Researcher: The target is the MPN domain of UPF0758 protein VS_0182 from Vibrio atlanticus: ALTSPSHTKLYLSSILRDRQREAFYILFLDNQNRVIKDEVMFEGTIDAASVYPREVVKRALHHNAAALILAHNHPSGVAEPSQADRRITRRLTDALALVDIRILDHFVVGDGEVISFAERGWI

The starting binder is a nanobody: EVQLVESGGGLVQPGGSLTLSCAASGFTVSSYIMAWYRQAPGKKRELVAYILSSGSTDYMKSVKGRFTISRDNAKNSVYLQMNSLRAEDTAVYYCAAFDPALRILYWGQGTLVTVSS

Modelled complex:
């Protein structure tokens, strides 16, 4: 078996890297940490990516998720999370915590790299 | 010990069909994201299809409608049914397993599919 952080992040790059617009993607997990559904929740325009905690909560409850993994791409290719990315992640974490749903990580997909909020200690 | 063993590759004529198999050991396929990737000569390895624990599936655009990924939990195996094969489908096909936290990736050794007259 091959194990490495770059290989582990390959899945998200496979889905998100080549998109021309920002996409906010969610993996919904059950109590046993199995991924039960994936969705592109939001797609941005050139001027913004917009993430609505209310909608994320609704979808998480719809899927009976116990946990989420978040991801989005930066079409610029620069994976470094913005301050806006960090604020949105905190807002979602707080919102989902009220309904007992954990956010396990948030990945930002650039051109050739994927940054993990958990590895940065932000989650 | 985790293993993924692909089989079923071979030479097939355009328009033909093949079924690829991936037998997994050391983990339960229904607990992981199972995927097929392929790598044609001189090209990057690319995602072809994946299947989630729920059975939900998705495909790259060029194969959607022609390929079907499926899973047999009793045999701990994943399959790729490839129909209406084209020369552009020629590649080494790899089975991949991603744990839910996306921190571990296992690969098989690959099976060659050649679509040629």
């Amino acid at each position: 078996a091959l194990t490495s952080p770059s290989h582990t992040k390959l899945y998200l790059s496979s889905i998100l890297r080549d998109r021309q617009r920002e996409a906010f993607y969610i993996l919904f997990l059950d109590n046993q940490n199995r991924v039960i559904k994936d969705e592109v929740m939001f797609e941005g325009t050139i001027d913004a990516a917009s993430v609505y905690p209310r909608e994320v909560v609704k979808r998480a409850l719809h899927h009976n998720a116990a946990a989420l993994i978040l991801a989005h791409n930066h079409p610029s290719g620069v994976a470094e999370p913005s301050q806006a990315d960090r604020r949105i992640t905190r807002r979602l974490t707080d919102a989902l915590a009220l309904v007992d749903i954990r956010i396990l990580d948030h990945f930002v997909v650039g051109d050739g790299e994927v940054i993990s909020f958990a590895e940065r200690g932000w989650i | 010990e985790v293993q993924l063993v692909e089989s079923g590759g071979g030479l097939v004529q355009p328009g033909g069909s093949l079924t690829l198999s991936c037998a997994a050991s050391g983990f339960t396929v229904s607990s992981y994201i199972m995927a097929w990737y392929r790598q044609a000569p001189g090209k990057k390895r690319e995602l072809v299809a994946y299947i989630l624990s729920s059975g939900s599936t998705d495909y790259m655009k060029s194969v959607k409608g022609r390929f079907t990924i499926s899973r047999d939990n009793a045999k701990n195996s994943v399959y790729l049914q490839m129909n209406s094969l084209r020369a552009e489908d020629t590649a080494v096909y790899y089975c991949a397993a991603f744990d839910p936290a996306l921190r571990i990736l296992y690969w098989g050794q690959g099976t060659l599919v050649t679509v040629s007259s």

Where does it sit?

Modeller: All structures and outcomes here are computed predictions, unverified by measurement. The nanobody's CDR3 and framework meet the target helix carrying His7, Thr8, Leu10 and Tyr11. CDR2 lies along target residues Arg34 to Asp38, with CDR1 alongside.

Researcher: Binder Leu105 rests against target His7. Does Leu105→Gly tend to improve or spoil binding?

Modeller: It is predicted to improve it greatly, and this variant becomes the incumbent. Glycine only grazes target Ser4 and His7. Removing the side chain may relieve crowding or let CDR3 bend more favorably.

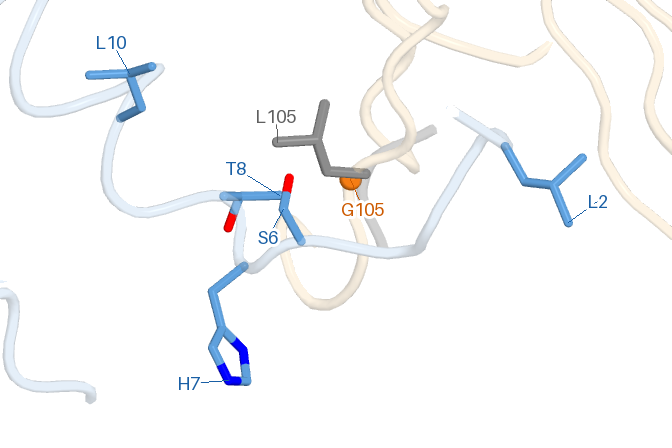
Leu105→Gly near target His7, with the old side chain gray, the new residue orange and target residues blue. The close-ups each come from a single predicted structure, whose polar contacts are dashed; the description keeps to bonds found in a majority of the models.

Researcher: Binder Ser30 and Ser31 brush target Arg34, while Arg103 forms a salt bridge with target Asp105 and a hydrogen bond to Ser116. Is Ser30→Tyr, Ser31→Tyr and Arg103→Asn an improvement on the incumbent?

Modeller: Yes, a predicted improvement, and all three carry forward. The pose shifts, both tyrosines lie against target Arg34, and Asn103 hydrogen-bonds to the target backbone at His7 and Thr8. Aromatic rings suit arginine's flat charged group, though no replacement can be credited alone.

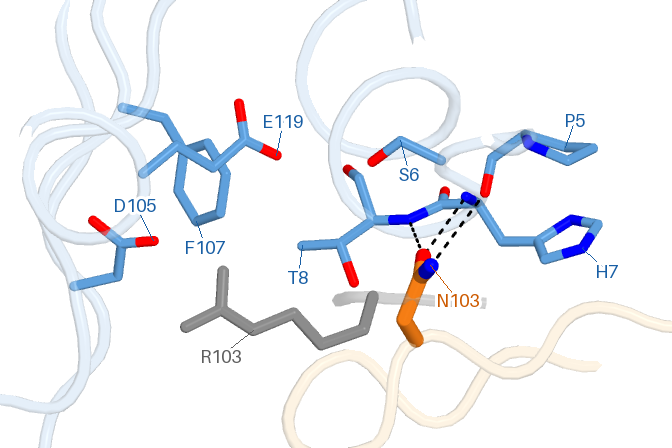
Arg103→Asn near target His7, Thr8 and Asp105.

Researcher: Binder Gly105 just reaches target His7. With Gly105→Tyr, is binding tightened or loosened?

Modeller: Greatly loosened, by the prediction. The nanobody has no reliable placement, possibly because a ring cannot fit so close to the helix.

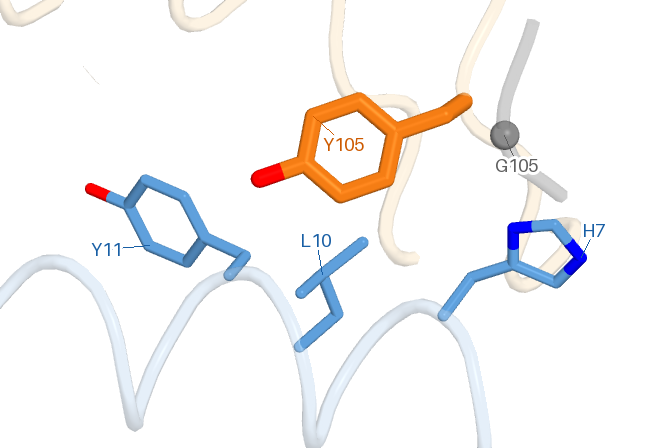
Gly105→Tyr near target His7, Leu10 and Tyr11.

Researcher: Binder Tyr31 contacts target Arg34, Pro100 meets target Thr8, Leu27 and Val35, and Gly105 grazes target His7. Do Tyr31→Leu, Pro100→Val and Gly105→Gln improve or spoil binding?

Modeller: They are expected to spoil it badly. Gln105 gains a hydrogen bond to target His7, but binder Tyr30 loses target Arg34 and binder Phe98 loses target Leu10. Replacing both proline and glycine may distort CDR3.

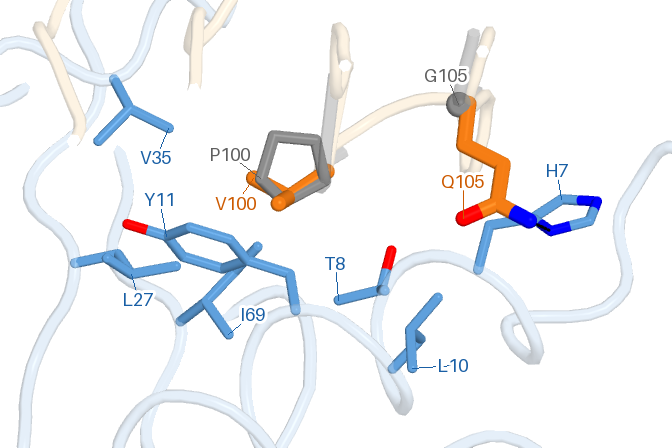
Pro100→Val and Gly105→Gln near target His7, Thr8 and Leu27.

Researcher: Binder Tyr31 meets target Arg34, Ile33 touches target Tyr11 and Val35, and Phe98 covers target His7, Leu10 and Tyr11. Does a variant with Tyr31→Asp, Ile33→Tyr and Phe98→Leu beat the incumbent?

Modeller: No, it is a large predicted step backward, with no dependable pose. Reshaping two hydrophobic contacts could disturb the fit, but the three effects cannot be separated.

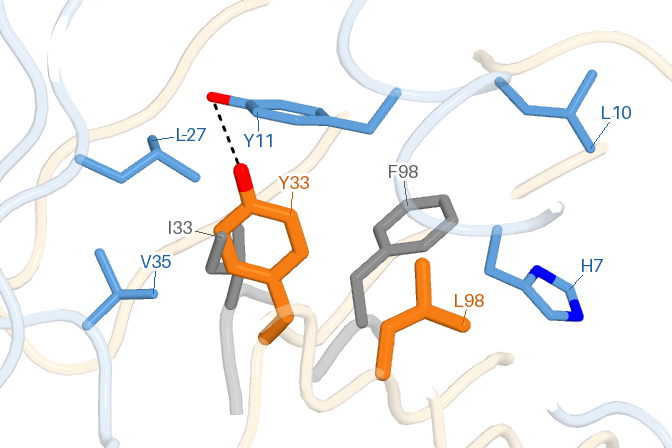
Ile33→Tyr and Phe98→Leu near target Tyr11 and Val35.

Researcher: Binder Tyr50 touches target Ile15 and hydrogen-bonds to Asp38, while binder Asn103 bonds to the helix backbone. Do Tyr50→Trp and Asn103→His tighten or loosen binding?

Modeller: They loosen it sharply, as modelled. Trp50 meets target Tyr11 and Ile15, and His103 meets target Pro5. Neither keeps the earlier hydrogen bonds, which probably contributes.

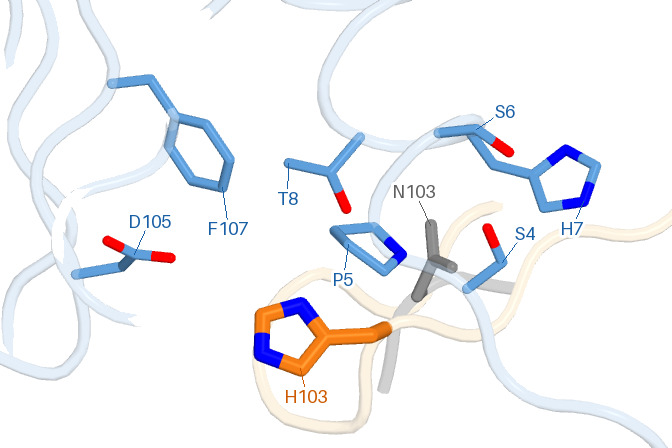
Asn103→His near target Pro5, His7 and Thr8.

Researcher: Binder Asp99 skims target Thr8 and Asn33, and binder Asn103 still holds the helix backbone. Do Asp99→Asn and Asn103→Arg help or harm binding?

Modeller: They are predicted to help, and both enter the incumbent. Asn99 hydrogen-bonds to the backbone of target Asn33, and Arg103 restores the salt bridge to target Asp105. Those bonds, or the removal of a negative charge, may outweigh hydrogen bonds lost elsewhere.

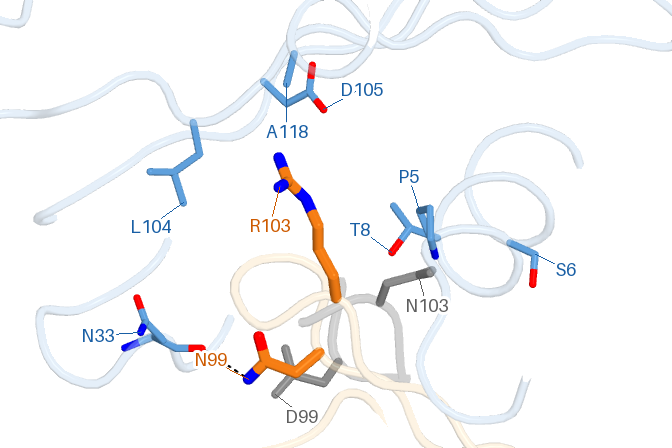
Asp99→Asn and Asn103→Arg near target Asn33 and Asp105.

Researcher: Binder Phe98 now covers target His7, Thr8 and Tyr11, and Pro100 sits against target Thr8, Val35 and Ile69. Is Phe98→Ile with Pro100→Ser an improvement?

Modeller: No, the prediction is far worse, and no convincing complex emerges. Losing both rings plausibly costs hydrophobic surface and loop rigidity.

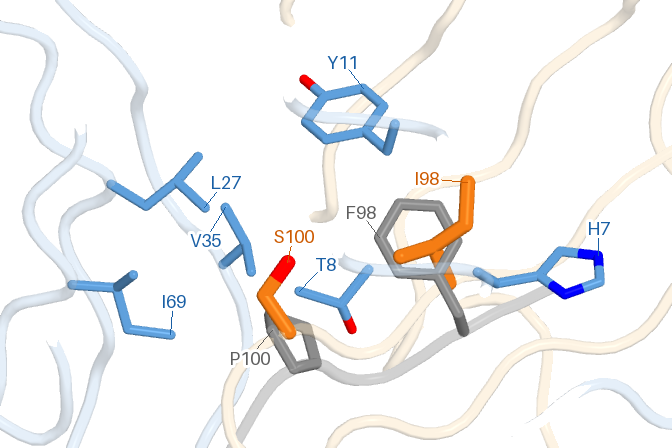
Phe98→Ile and Pro100→Ser near target Tyr11, Val35 and Ile69.

Researcher: Binder Tyr31 touches target Arg34, Leu102 touches target Asn33, and Ile104 has no lasting partner. With Tyr31→Glu, Leu102→Asn and Ile104→Asn, is binding tighter or looser?

Modeller: Seemingly neither in the prediction, so the incumbent stays. Glu31 still meets target Arg34, Asn102 loses steady contact, and Asn104 grazes target Ser4. These positions may tolerate polar residues, or their effects may cancel.

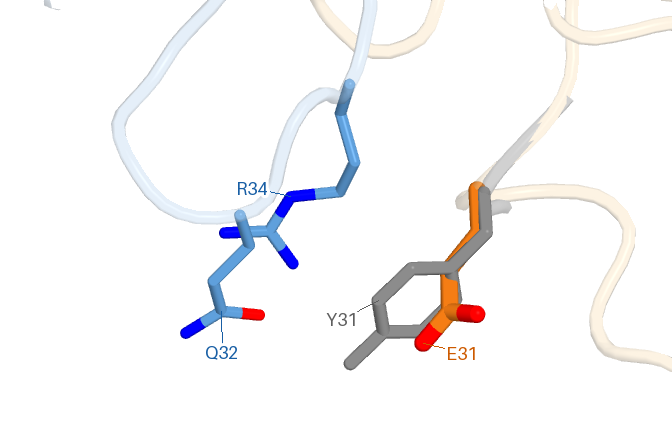
Tyr31→Glu near target Gln32 and Arg34.

Researcher: Binder Asn99 bonds to the backbone of target Asn33. Does Asn99→Ser improve or spoil binding?

Modeller: It is predicted to do neither, and Asn99 is kept. Serine only brushes target Thr8 and Asn33, suggesting that the hydrogen bond is dispensable.

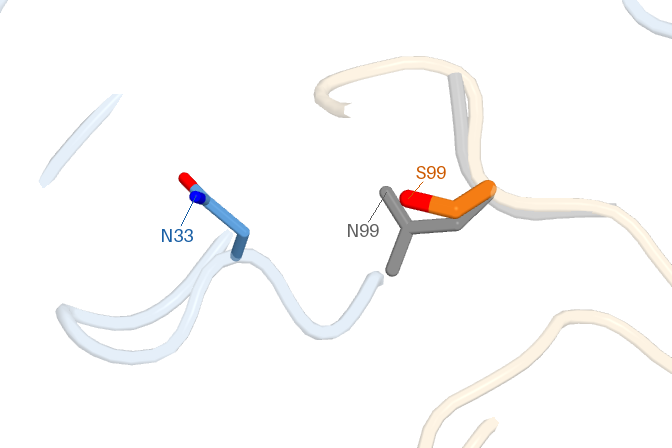
Asn99→Ser near target Asn33.

Researcher: Binder Pro100 contacts target Thr8, Val35 and Ile69, Ile104 lacks a steady partner, and Gly105 skims target Leu2 and His7. Do Pro100→Arg, Ile104→Asp and Gly105→Ser improve on the incumbent?

Modeller: No, they are a major computed setback, leaving the placement uncertain. One possible cause is a long, charged arginine facing a hydrophobic patch.

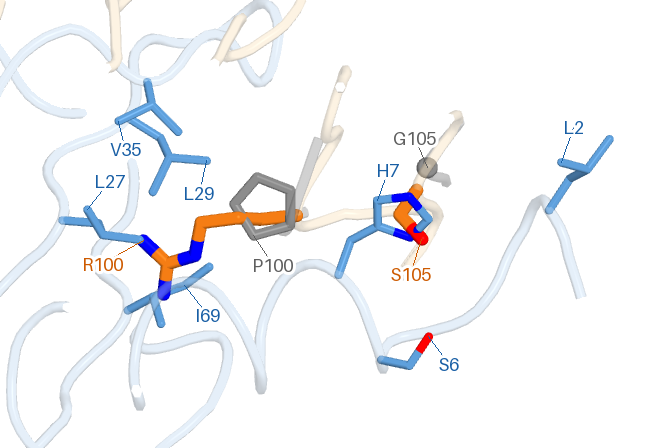
Pro100→Arg and Gly105→Ser, laid onto the earlier design's pose, near target His7, Val35 and Ile69.

Researcher: Binder Tyr106 makes a backbone hydrogen bond to target His7. Does Tyr106→Leu tighten or loosen binding?

Modeller: It loosens it, by the prediction. The bond disappears and leucine scarcely reaches target Ala1. The ring may help position the binder's backbone.

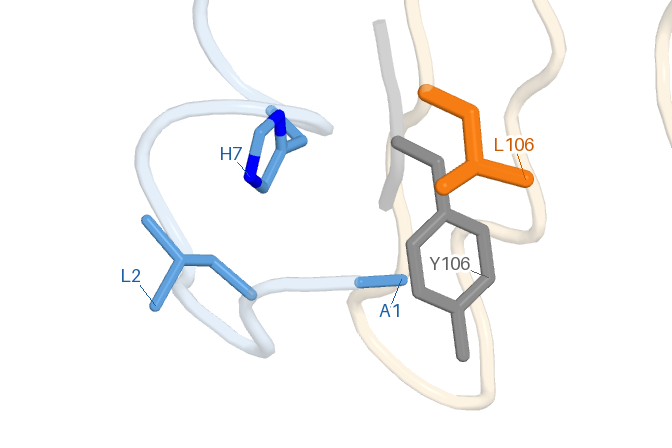
Tyr106→Leu near target Ala1 and His7.

Researcher: Binder Gly105 lightly touches target Leu2 and His7. Does Gly105→Leu help or spoil binding in this setting?

Modeller: It is expected to spoil it severely. Leucine makes only glancing contacts, while binder Tyr106 and Trp107 lose their hydrogen bonds to target His7. Bulk here seems to displace its neighbors.

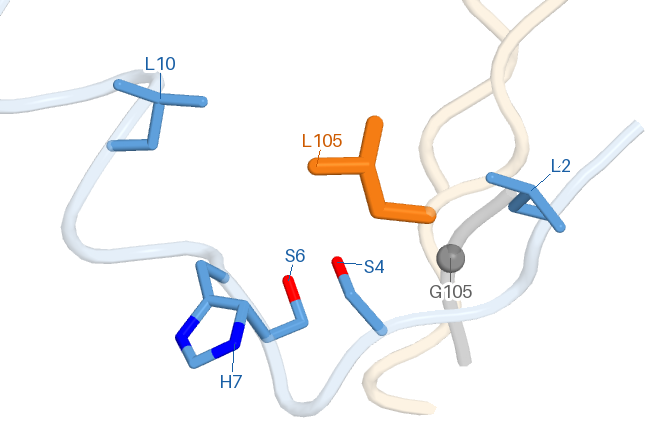
Gly105→Leu near target Leu2, His7 and Leu10.

Researcher: Binder Tyr30 hydrogen-bonds to target Arg34, and Pro100 rests on target Thr8, Val35 and Ile69. Is Tyr30→Ser with Pro100→Leu an advance?

Modeller: No, a predicted step backward. Ser30 hardly reaches target Arg34, and Leu100 trades target Val35 and Ile69 for Tyr11, Leu12 and Leu27. Either change could be responsible.

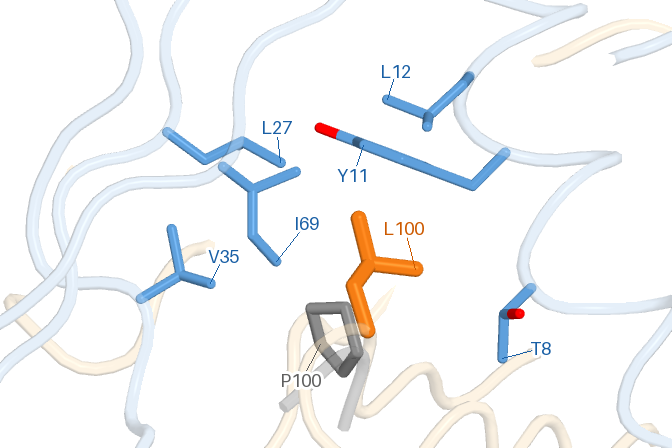
Pro100→Leu near target Tyr11, Leu12 and Leu27.

Researcher: Binder Phe98 covers target His7, Thr8 and Tyr11, beside Pro100 on the target's Val35 patch. With Phe98→Ile and Pro100→Leu, is binding tightened or loosened?

Modeller: Greatly loosened, as computed. Ile98 loses target His7, and Leu100 again reaches toward target Leu12. A branched side chain may cover the helix less well than a ring, though this pair does not isolate that.

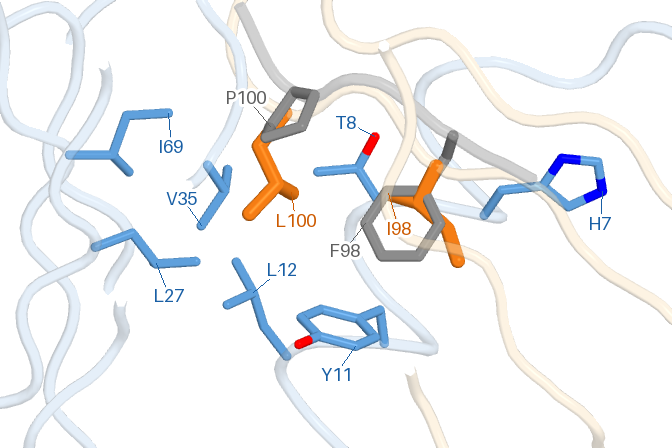
Phe98→Ile and Pro100→Leu near target His7, Tyr11 and Leu12.

Researcher: Starting from those same helix contacts, does Phe98→Tyr improve or spoil binding?

Modeller: It is predicted to spoil it. Tyrosine keeps the contacts and adds a hydrogen bond to target Thr8, but binder Pro100 loses its contact there. The hydroxyl may cost more to accommodate than its bond returns.

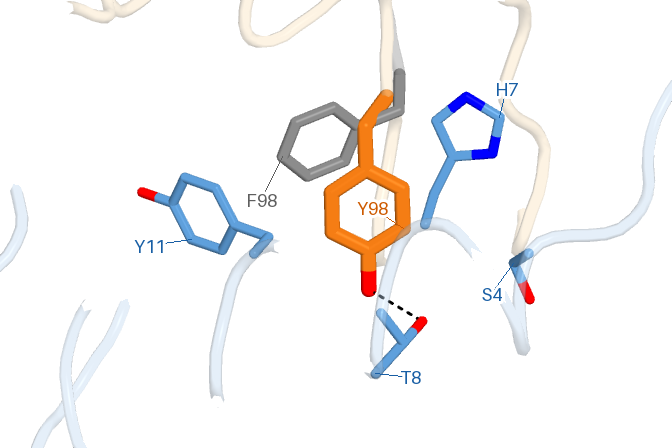
Phe98→Tyr near target His7, Thr8 and Tyr11.

Researcher: Binder Tyr31 lies against target Arg34, and Asn99 bonds to target Asn33. Does Tyr31→Ser with Asn99→Asp beat the incumbent?

Modeller: No, it is modelled as much worse. Ser31 still meets target Arg34, but hydrogen bonds from binder positions 30 and 99 disappear. Since serine is tolerated at 99, aspartate's charge is a suspect, although Ser31 may contribute.

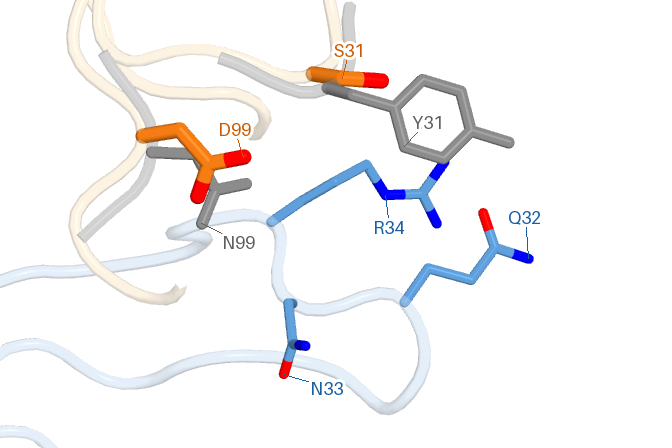
Tyr31→Ser and Asn99→Asp near target Asn33 and Arg34.

Researcher: Binder Ile33 touches target Val35, Tyr50 meets target Tyr11, Ile15 and Asp38, and Ala101 touches target Asn33. Do Ile33→Phe, Tyr50→Met and Ala101→Met tighten or loosen binding?

Modeller: They loosen it greatly in the prediction, with no trustworthy pose. The larger residues may crowd the interface, and methionine cannot donate tyrosine's hydrogen bond to target Asp38.

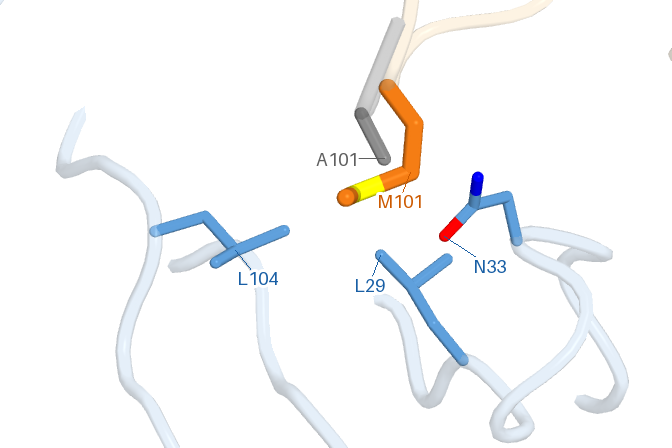
Ala101→Met near target Leu29, Asn33 and Leu104.

Researcher: Which design is best overall?

Modeller: The incumbent carrying Ser30→Tyr, Ser31→Tyr, Asp99→Asn and Leu105→Gly, predicted to be far better than the start: EVQLVESGGGLVQPGGSLTLSCAASGFTVYYYIMAWYRQAPGKKRELVAYILSSGSTDYMKSVKGRFTISRDNAKNSVYLQMNSLRAEDTAVYYCAAFNPALRIGYWGQGTLVTVSS

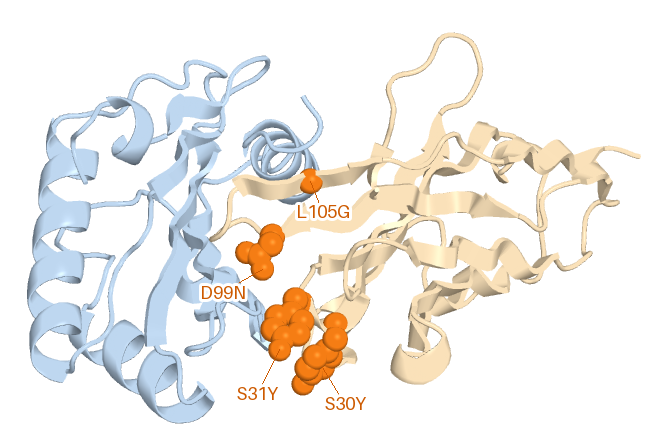
The whole final complex, with the target pale blue, the binder pale orange and side chains that differ from the start as orange spheres.

Researcher: What does this target want from a binder?

Modeller: Along the target helix, the predictions favor binder Gly105 for room, Phe98 for a ring without a hydroxyl, and Tyr106 for its backbone bond to target His7. Single replacements support each of these residues.

Combined replacements suggest keeping binder Pro100 against target Val35 and Ile69, Ile33 against target Val35, and Tyr50 bonded to target Asp38. They also point to tyrosines at 30 and 31 beside target Arg34, a neutral polar residue at 99, and Arg103 opposite target Asp105. Binder positions 31, 102 and 104 appear to allow some variation.

The predictions disfavor bulk at binder position 105 and, less certainly, charge at 99 or 100, aliphatic residues at 98 and aromatic ones at 33. An extra hydrogen bond does not appear to compensate for disturbing the neighboring fit.